# Designing a nanobody against Leptospira methylglyoxal synthase

The target was methylglyoxal synthase from Leptospira interrogans serogroup Icterohaemorrhagiae serovar Lai. The site of interest was a patch of exposed beta strands flanked by helices and loops, mixing hydrophobic and charged side chains.

Target sequence: MKEVSVPAIKRIVLIAHDNRKEDLVNWVKTHREILSKHQLYGTGTTGKLISEETELPVYRFLSGPLGGDQQIGAKIAEGDLDIVIFFWDPLTAQPHDPDVKALLRIAVLYNVPMACNRSTADYMISSPQFTKTYKKILLSYNTKVKKD

Starting nanobody (VHH): QVQLVESGGGLVQPGGSLRLSCAASGFTFEDYSMTWVRQAPGKGPEWIATISMAGFTYYDDSTKGRFTISRDNAKNTLYLQMTSLKPEDTALYYCAKLPRGGYPNDFESADYRGPGTQVTVSS

Folding the sequences together gives this model.
Amino acid sequence: MKEVSVPAIKRIVLIAHDNRKEDLVNWVKTHREILSKHQLYGTGTTGKLISEETELPVYRFLSGPLGGDQQIGAKIAEGDLDIVIFFWDPLTAQPHDPDVKALLRIAVLYNVPMACNRSTADYMISSPQFTKTYKKILLSYNTKVKKD
Amino acid sequence: QVQLVESGGGLVQPGGSLRLSCAASGFTFEDYSMTWVRQAPGKGPEWIATISMAGFTYYDDSTKGRFTISRDNAKNTLYLQMTSLKPEDTALYYCAKLPRGGYPNDFESADYRGPGTQVTVSS
């Protein structure tokens, strides 16, 4: 088993489907004090809304329809993101739904905590681990990829 | 009145290093994200890096690993350390101040920029 240290200051990506964006923005406002101490990322429209509503700096990936989920997946695989907050809409079909499922798979593969609804996000941000150095376990199979 | 003045540019050989500085005045420097942008002749502006008021750094992929942004709030100065310079890095480099609520990689929303310092990478 491999332990990987996750720093106390988290790199947090914030994503929401269109019908969930207001809920996510409200969640960020509720937890603004904690979230201001972490490095924030978002997809295009979601990142814009959060920055405008909270004045927090949020790095913007492309929007989901334009490939933002794939950009996020690549960053997870590179070890550059620590937490995923993704309020997704299970009732509305999206043209990029396969990209969303691929994102979930990569978060699972690299053991990145992922909250897909407000309740899970509330539990996650209440954890002492949200603000402390945290050791996560990576599955052994990702250590067999050689860079030769 | 806001002023940003870059320095440290010049002629350097490929593989060389330069450190750019941006002296800021006329605003509370530590309260704002600051960014570096470059523009080569005949091209549009290219974002390089941003450092937030909290000190978080963000980089464009093309210069990641070679360029390092930093700030010294006591001196009201922004820095860009450049290493492993290539001819493609030849450009006018300028710093810019982002407004509050701006996104780190949205340099076009900058409310003030400096006149820039020329970096030329040539053998």
């Amino acid at each position: 088993m491999k332990e990987v240290s996750v720093p106390a200051i988290k790199r947090i990506v914030l994503i929401a489907h269109d019908n969930r964006k207001e809920d996510l923005v409200n969640w960020v406002k509720t937890h603004r004090e904690i979230l201001s101490k972490h490095q924030l990322y978002g997809t295009g429209t979601t990142g814009k809304l959060i920055s405008e509503e909270t004045e927090l700096p949020v790095y913007r990936f492309l929007s989901g329809p334009l490939g933002g989920d794939q950009q996020i997946g690549a960053k997870i695989a590179e070890g550059d993101l620590d937490i995923v907050i993704f309020f997704w809409d299970p009732l509305t079909a999206q043209p990029h739904d396969p990209d969303v499922k691929a994102l979930l798979r990569i978060a699972v593969l690299y053991n990145v905590p992922m909250a897909c609804n407000r309740s899970t996000a509330d539990y996650m941000i209440s954890s002492p681990q949200f603000t402390k150095t945290y050791k996560k376990i990576l599955l052994s199979y990702n250590t067999k990829v050689k860079k030769d | 009145q806001v002023q940003l003045v870059e320095s440290g540019g010049g002629l350097v050989q490929p593989g060389g290093s330069l450190r750019l500085s941006c002296a800021a005045s006329g605003f509370t420097f530590e309260d704002y994200s600051m960014t570096w942008v470059r523009q080569a002749p005949g091209k549009g502006p290219e974002w390089i890096a941003t450092i937030s008021m909290a000190g978080f750094t963000y980089y464009d992929d093309s210069t990641k690993g070679r360029f390092t942004i930093s700030r010294d709030n006591a001196k009201n100065t922004l820095y860009l350390q450049m290493t492993s310079l290539k001819p493609e890095d030849t450009a006018l480099y300028y710093c810019a101040k982002l407004p509050r609520g701006g996104y780190p990689n949205d340099f076009e929303s900058a409310d003030y920029r400096g006149p820039g310092t020329q970096v030329t990478v040539s053998s």

Numbering is sequential along each chain and follows no antibody scheme. All structures and outcomes here were computed, so treat them as plausible predictions that no experiment has checked. Each round edited the best design so far.

## The CDR2 and CDR3 loops

Round 1 changed the binder's tyrosine 103 to arginine and asparagine 105 to arginine, both in CDR3, and was predicted to be deleterious. Neither this variant nor the starting design could be placed reliably on the target, so contacts could not explain the loss. The edits were dropped.

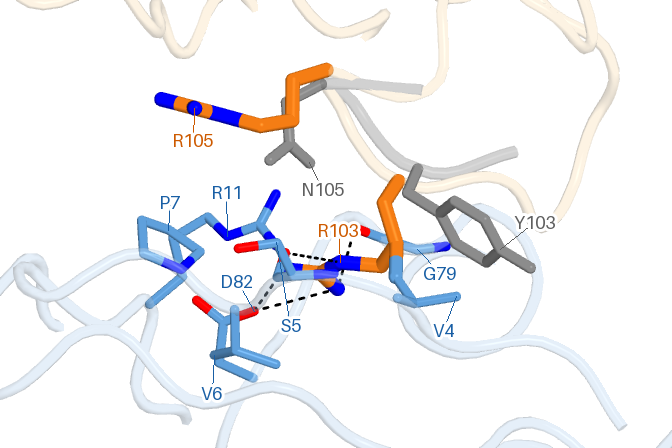
Tyrosine 103 to arginine and asparagine 105 to arginine near target Pro7, Arg11 and Asp82, with the old binder laid onto the new pose, old side chains gray, new ones orange and target residues blue. Dashes in these pictures mark polar contacts in a single prediction; the text counts only contacts that most of the models share.

Round 2 changed phenylalanine 56 to threonine in CDR2 and tyrosine 103 to lysine in CDR3, for a predicted loss. Aromatic rings gave way to polar side chains, but the binding position remained uncertain and offered no explanation. The starting design stayed.

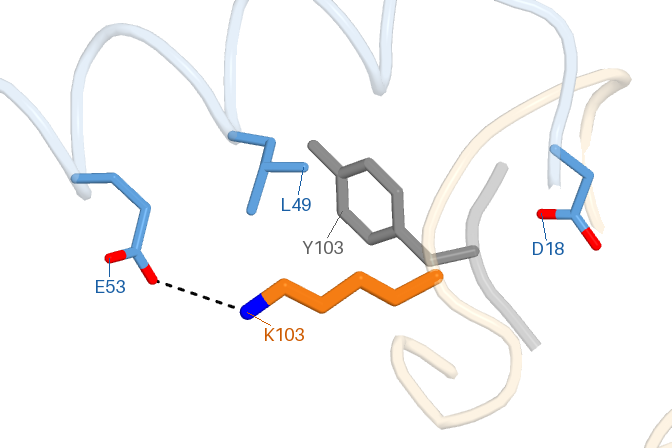
Tyrosine 103 to lysine near target Asp18, Leu49 and Glu53, with the old binder laid onto the new pose.

Round 3 changed alanine 54 to arginine in CDR2, plus glycine 101 to lysine and proline 104 to valine in CDR3. The modelled interface improved greatly, and all three edits were kept.

The nanobody now had a well-defined position. Its Val104 lay against target Pro57, Val58 and Tyr59 and made a backbone-to-backbone hydrogen bond with Val58. Proline lacks a backbone NH, whereas valine has one and favors extended strands, which may have enabled this pairing. Binder Lys101 rested against the target's oppositely charged Glu52 and Glu55. Binder Arg54 touched target Ser36, although it also approached the like charge of target Arg32. The gain could not be assigned to any one edit.

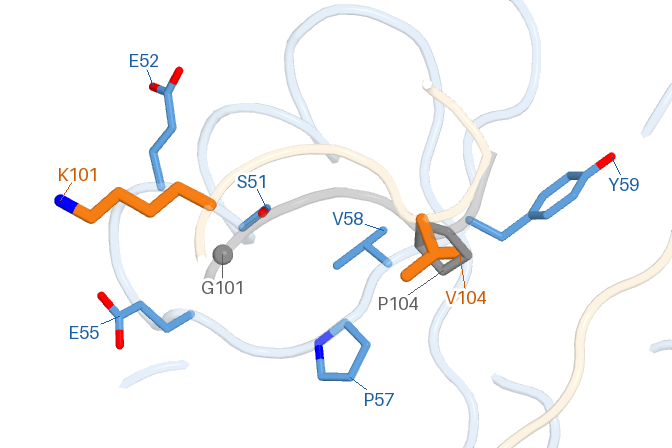
Proline 104 to valine and glycine 101 to lysine, with target Glu52, Glu55, Pro57, Val58 and Tyr59.

Round 4 changed arginine 100 to lysine and tyrosine 103 to threonine in CDR3, a slight predicted gain that was carried forward. Binder Lys100 still touched target Glu55, but without arginine's salt bridge. Binder Tyr103 had contacted target Gly47, Lys48 and Val58 through Arg60 and hydrogen bonded to nearby backbone, while Thr103 touched only Arg60. Meanwhile, the backbone of binder Lys101 gained a hydrogen bond to target Ser51. Perhaps the smaller side chains let the loop settle better.

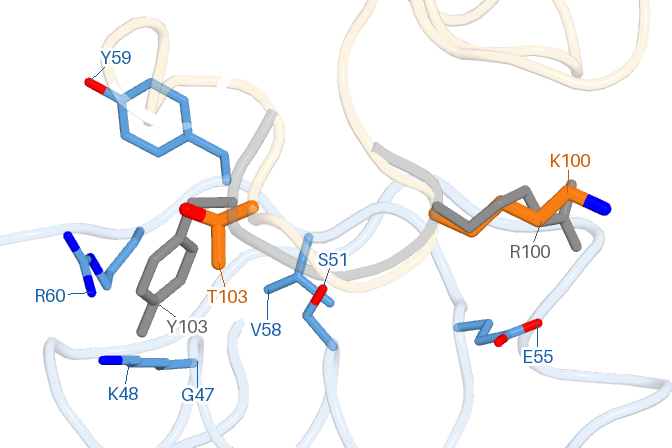
Tyrosine 103 to threonine and arginine 100 to lysine, with target Lys48, Ser51, Glu55 and Arg60.

## Around the target's Pro57

Round 5 changed serine 52 to aspartate in CDR2. This was predicted to be beneficial and was kept. Both side chains lay against target Pro57, so the visible differences were elsewhere: binder Arg54 gained contact with that proline and a hydrogen bond to the backbone of target His38, while binder Asn105 stopped packing against target Arg60. The new carboxylate may have helped orient the neighboring Arg54.

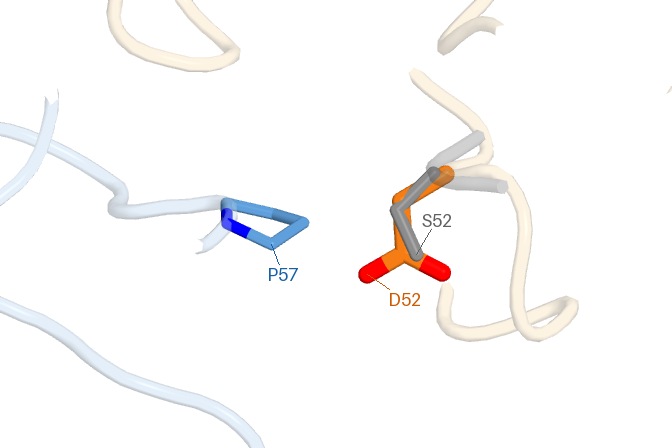
Serine 52 to aspartate beside target Pro57.

Round 6 changed aspartate 52 to serine and threonine 103 to glutamate. The modelled interface deteriorated, and neither edit was retained. Binder Glu103 kept contact with target Arg60, reached Lys48 and hydrogen bonded to Ser51. However, the backbone of binder Gly102 lost its own bond to that serine, and binder Arg54 lost its hold on target His38 and Pro57. Undoing the previous edit probably contributed.

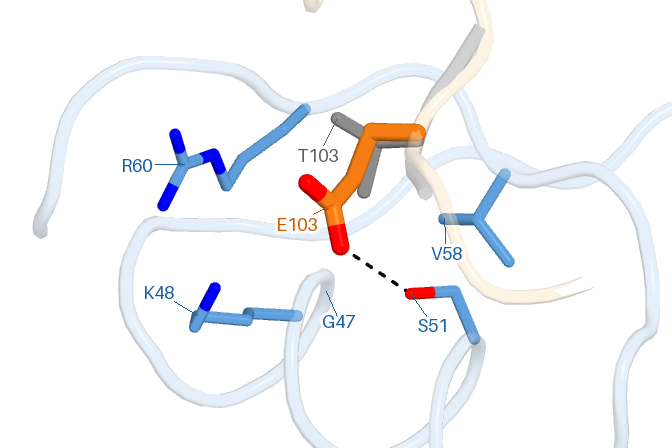
Threonine 103 to glutamate, with target Lys48, Ser51 and Arg60.

Round 7 changed methionine 53 to phenylalanine, phenylalanine 56 to serine and valine 104 to aspartate. The variant was expected to be a far weaker binder and was discarded. Previously, binder Met53 had touched target Pro57, binder Phe56 had covered target Ile9 and Lys37 through Gln39, and binder Val104 had paired with the target strand. Afterwards, no reliable placement remained. Removing a ring and putting a charge against a hydrophobic patch were both plausible causes.

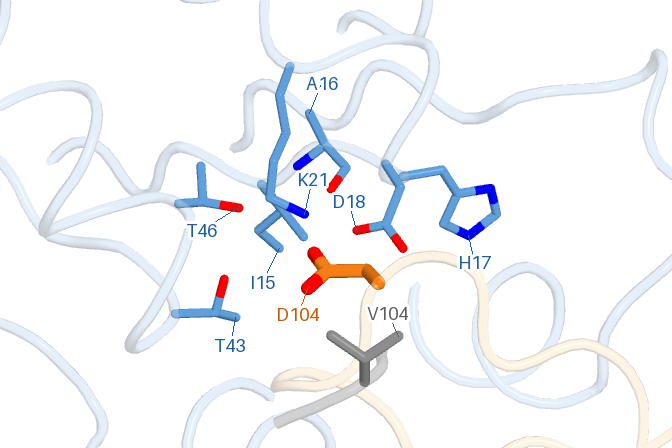
Valine 104 to aspartate near target His17, Asp18 and Lys21, with the old binder laid onto the new pose.

Round 8 changed arginine 54 to phenylalanine, valine 104 to leucine and asparagine 105 to tryptophan. A large predicted loss ruled these out, and the binding position again became uncertain. Phenylalanine could not reproduce binder Arg54's hydrogen bonds to the backbone of target Ser36 and His38. The larger CDR3 residues may also have fitted poorly around target Tyr59, where binder Val104 and Asn105 had sat.

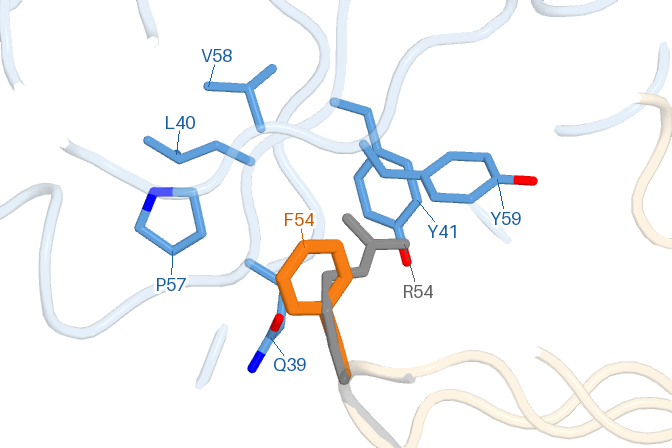
Arginine 54 to phenylalanine near target Gln39, Tyr41 and Pro57, with the old binder laid onto the new pose.

Round 9 changed aspartate 52 to methionine, arginine 54 to glutamine and lysine 100 to arginine. These were predicted to be strongly deleterious and were dropped. Binder Met52 still touched target Pro57, but the new Gln54 and Arg100 made no lasting contact, giving up the bonds to the target backbone and the packing against target Glu55, respectively. Binder Lys101 gained a salt bridge to that glutamate but lost target Ser51 and Glu52. The new charge pair apparently could not offset losses in both loops.

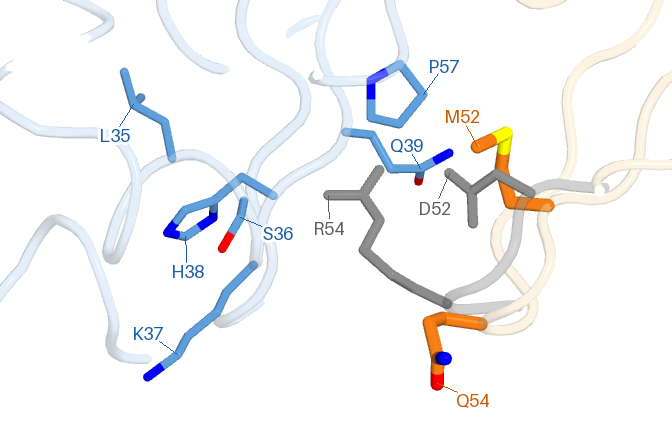
Arginine 54 to glutamine and aspartate 52 to methionine, with target Ser36, His38 and Pro57.

## Beside the target's Ser51

Round 10 changed glycine 102 to histidine in CDR3, which was predicted to be neutral and was not adopted. Glycine's backbone had bonded to target Ser51, whereas histidine leaned on target Pro57. Binder Asp106 gained a salt bridge with target Arg60, but binder Lys100 and Lys101 lost target Glu55 and Ser51, respectively. Gains and losses seemed to cancel.

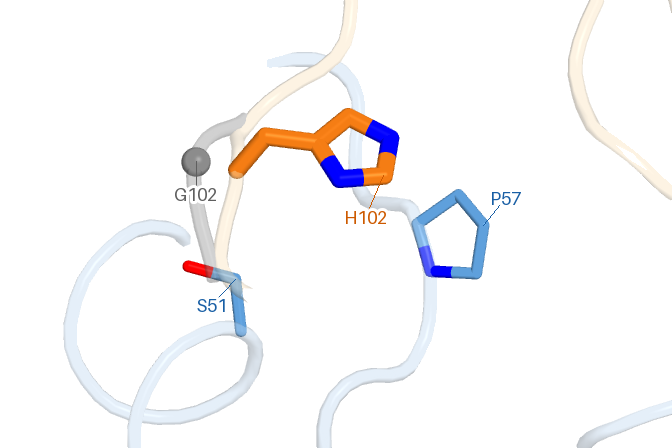
Glycine 102 to histidine, with target Ser51 and Pro57.

Round 11 changed aspartate 31 to lysine in CDR1, methionine 53 to serine and glycine 102 to alanine. The modelled interface improved slightly, making this the best design so far. Binder position 31 had no persistent contact either way, and binder Ser53 gave up methionine's contact with target Pro57. Binder Ala102 preserved the backbone bond to target Ser51, binder Asn105 again packed against target Arg60, and binder Phe56 lost target Lys37. Alanine may have stiffened the loop, though its effect was not isolated.

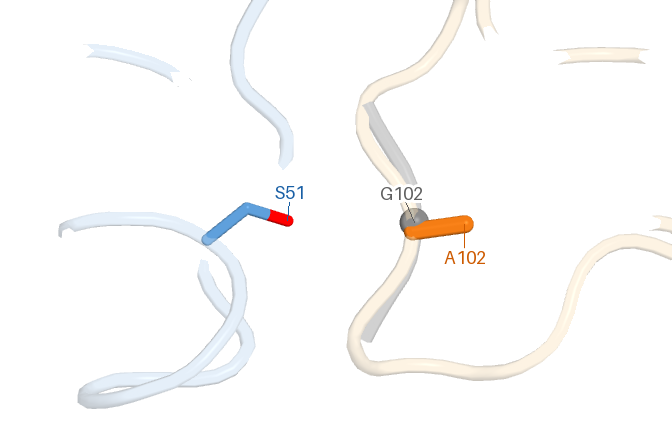
Glycine 102 to alanine beside target Ser51.

## Along the target strand from Val58 to Arg60

Round 12 changed phenylalanine 56 to asparagine, lysine 101 to histidine and valine 104 to isoleucine. The predicted loss was large, so none was kept. Binder Asn56 retained target Gln39 but lost Ile9 and His38. Binder His101 kept its backbone bond but left the target's glutamates, and binder Ile104 kept its backbone bond to target Val58 without packing against it. Binder Arg54 also lost target His38 and Pro57. CDR3's surviving backbone bonds seemed insufficient without the surrounding side-chain fit.

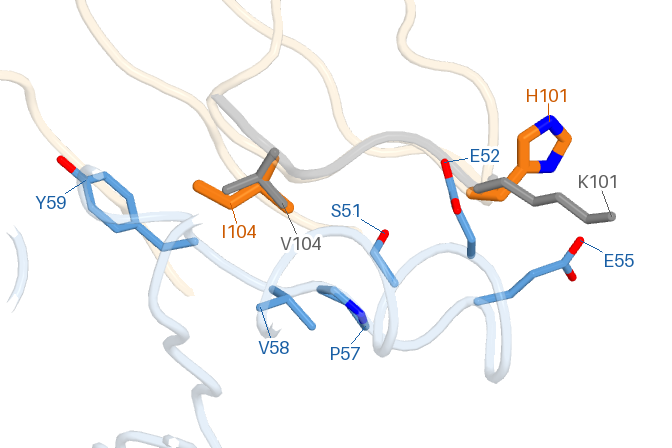
Valine 104 to isoleucine and lysine 101 to histidine, with target Glu52, Glu55, Val58 and Tyr59.

Round 13 changed aspartate 52 to isoleucine and asparagine 105 to tryptophan, giving a design expected to be a much weaker binder, which was set aside. The edited residues kept their partners: target Pro57 for Ile52, and target Tyr59 and Arg60 for Trp105. Yet binder Arg54 lost its bond to target His38 and its contact with Pro57, resting instead against target Ser36 and Lys37. That fitted a supporting role for binder Asp52, although tryptophan's bulk could also have mattered.

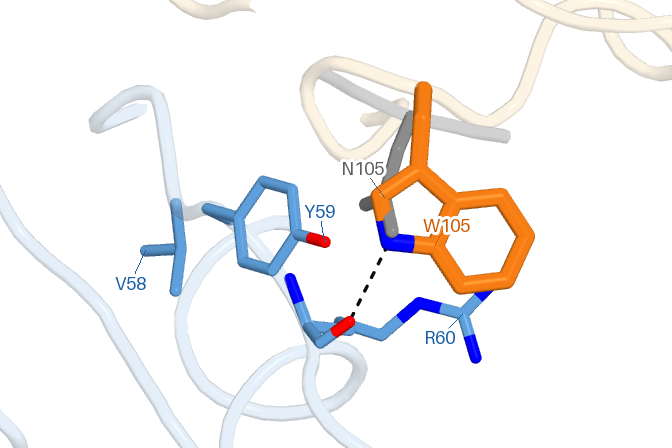
Asparagine 105 to tryptophan, with target Val58, Tyr59 and Arg60.

Round 14 changed serine 53 to aspartate, lysine 101 to glycine and threonine 103 to glutamate. The combination was predicted to be deleterious and was dropped. Binder Asp53 only grazed target Pro57, while binder Glu103 formed a salt bridge with target Arg60 and reached Gly47 and Lys48. Against that, binder Gly101 had no side chain to meet target Glu52 and Glu55, and the backbone of binder Thr57 lost its bond to target Gln39. Those losses may have outweighed the salt bridge.

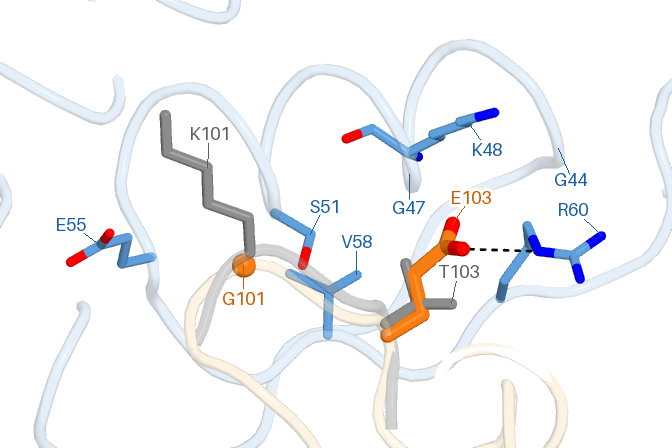
Threonine 103 to glutamate and lysine 101 to glycine, with target Lys48, Ser51, Glu55 and Arg60.

## The whole interface

The best design overall came from round 11 and also carried the edits of rounds 3, 4 and 5. It had a confidently modelled interface and was expected to be a far stronger binder than the start.

Final sequence: QVQLVESGGGLVQPGGSLRLSCAASGFTFEKYSMTWVRQAPGKGPEWIATIDSRGFTYYDDSTKGRFTISRDNAKNTLYLQMTSLKPEDTALYYCAKLPKKATVNDFESADYRGPGTQVTVSS

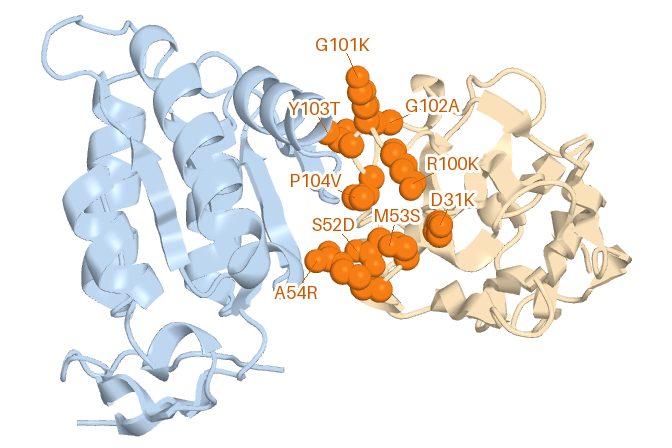
The final complex, with the target pale blue, the binder pale orange and side chains that differ from the start as orange spheres.

In the binder's CDR3, the predictions favored a compact hydrophobic valine at 104, pairing with the backbone of target Val58 between Pro57 and Tyr59. Around it, they favored lysines at 100 and 101 facing the target's glutamates, a small residue at 102 bonding to target Ser51, and modest polar residues, Thr103 and Asn105, beside target Arg60.

In CDR2, they favored Arg54 bonding to the target backbone, Asp52 apparently supporting it, and aromatic Phe56 over target Ile9, His38 and Gln39. The binder's unedited Trp47, Thr57 and Tyr58 added contacts around target Gln39 and Tyr59, and its Asp61 formed a salt bridge with target Lys75.

The predictions disfavored designs that replaced binder Asp52, Arg54, Phe56 or Lys101, put a charge at 103, or added bulk or charge at 104 or 105. Those warnings came from combined edits, so individual blame remained uncertain. They also suggested not trading established packing and backbone hydrogen bonds for a new salt bridge.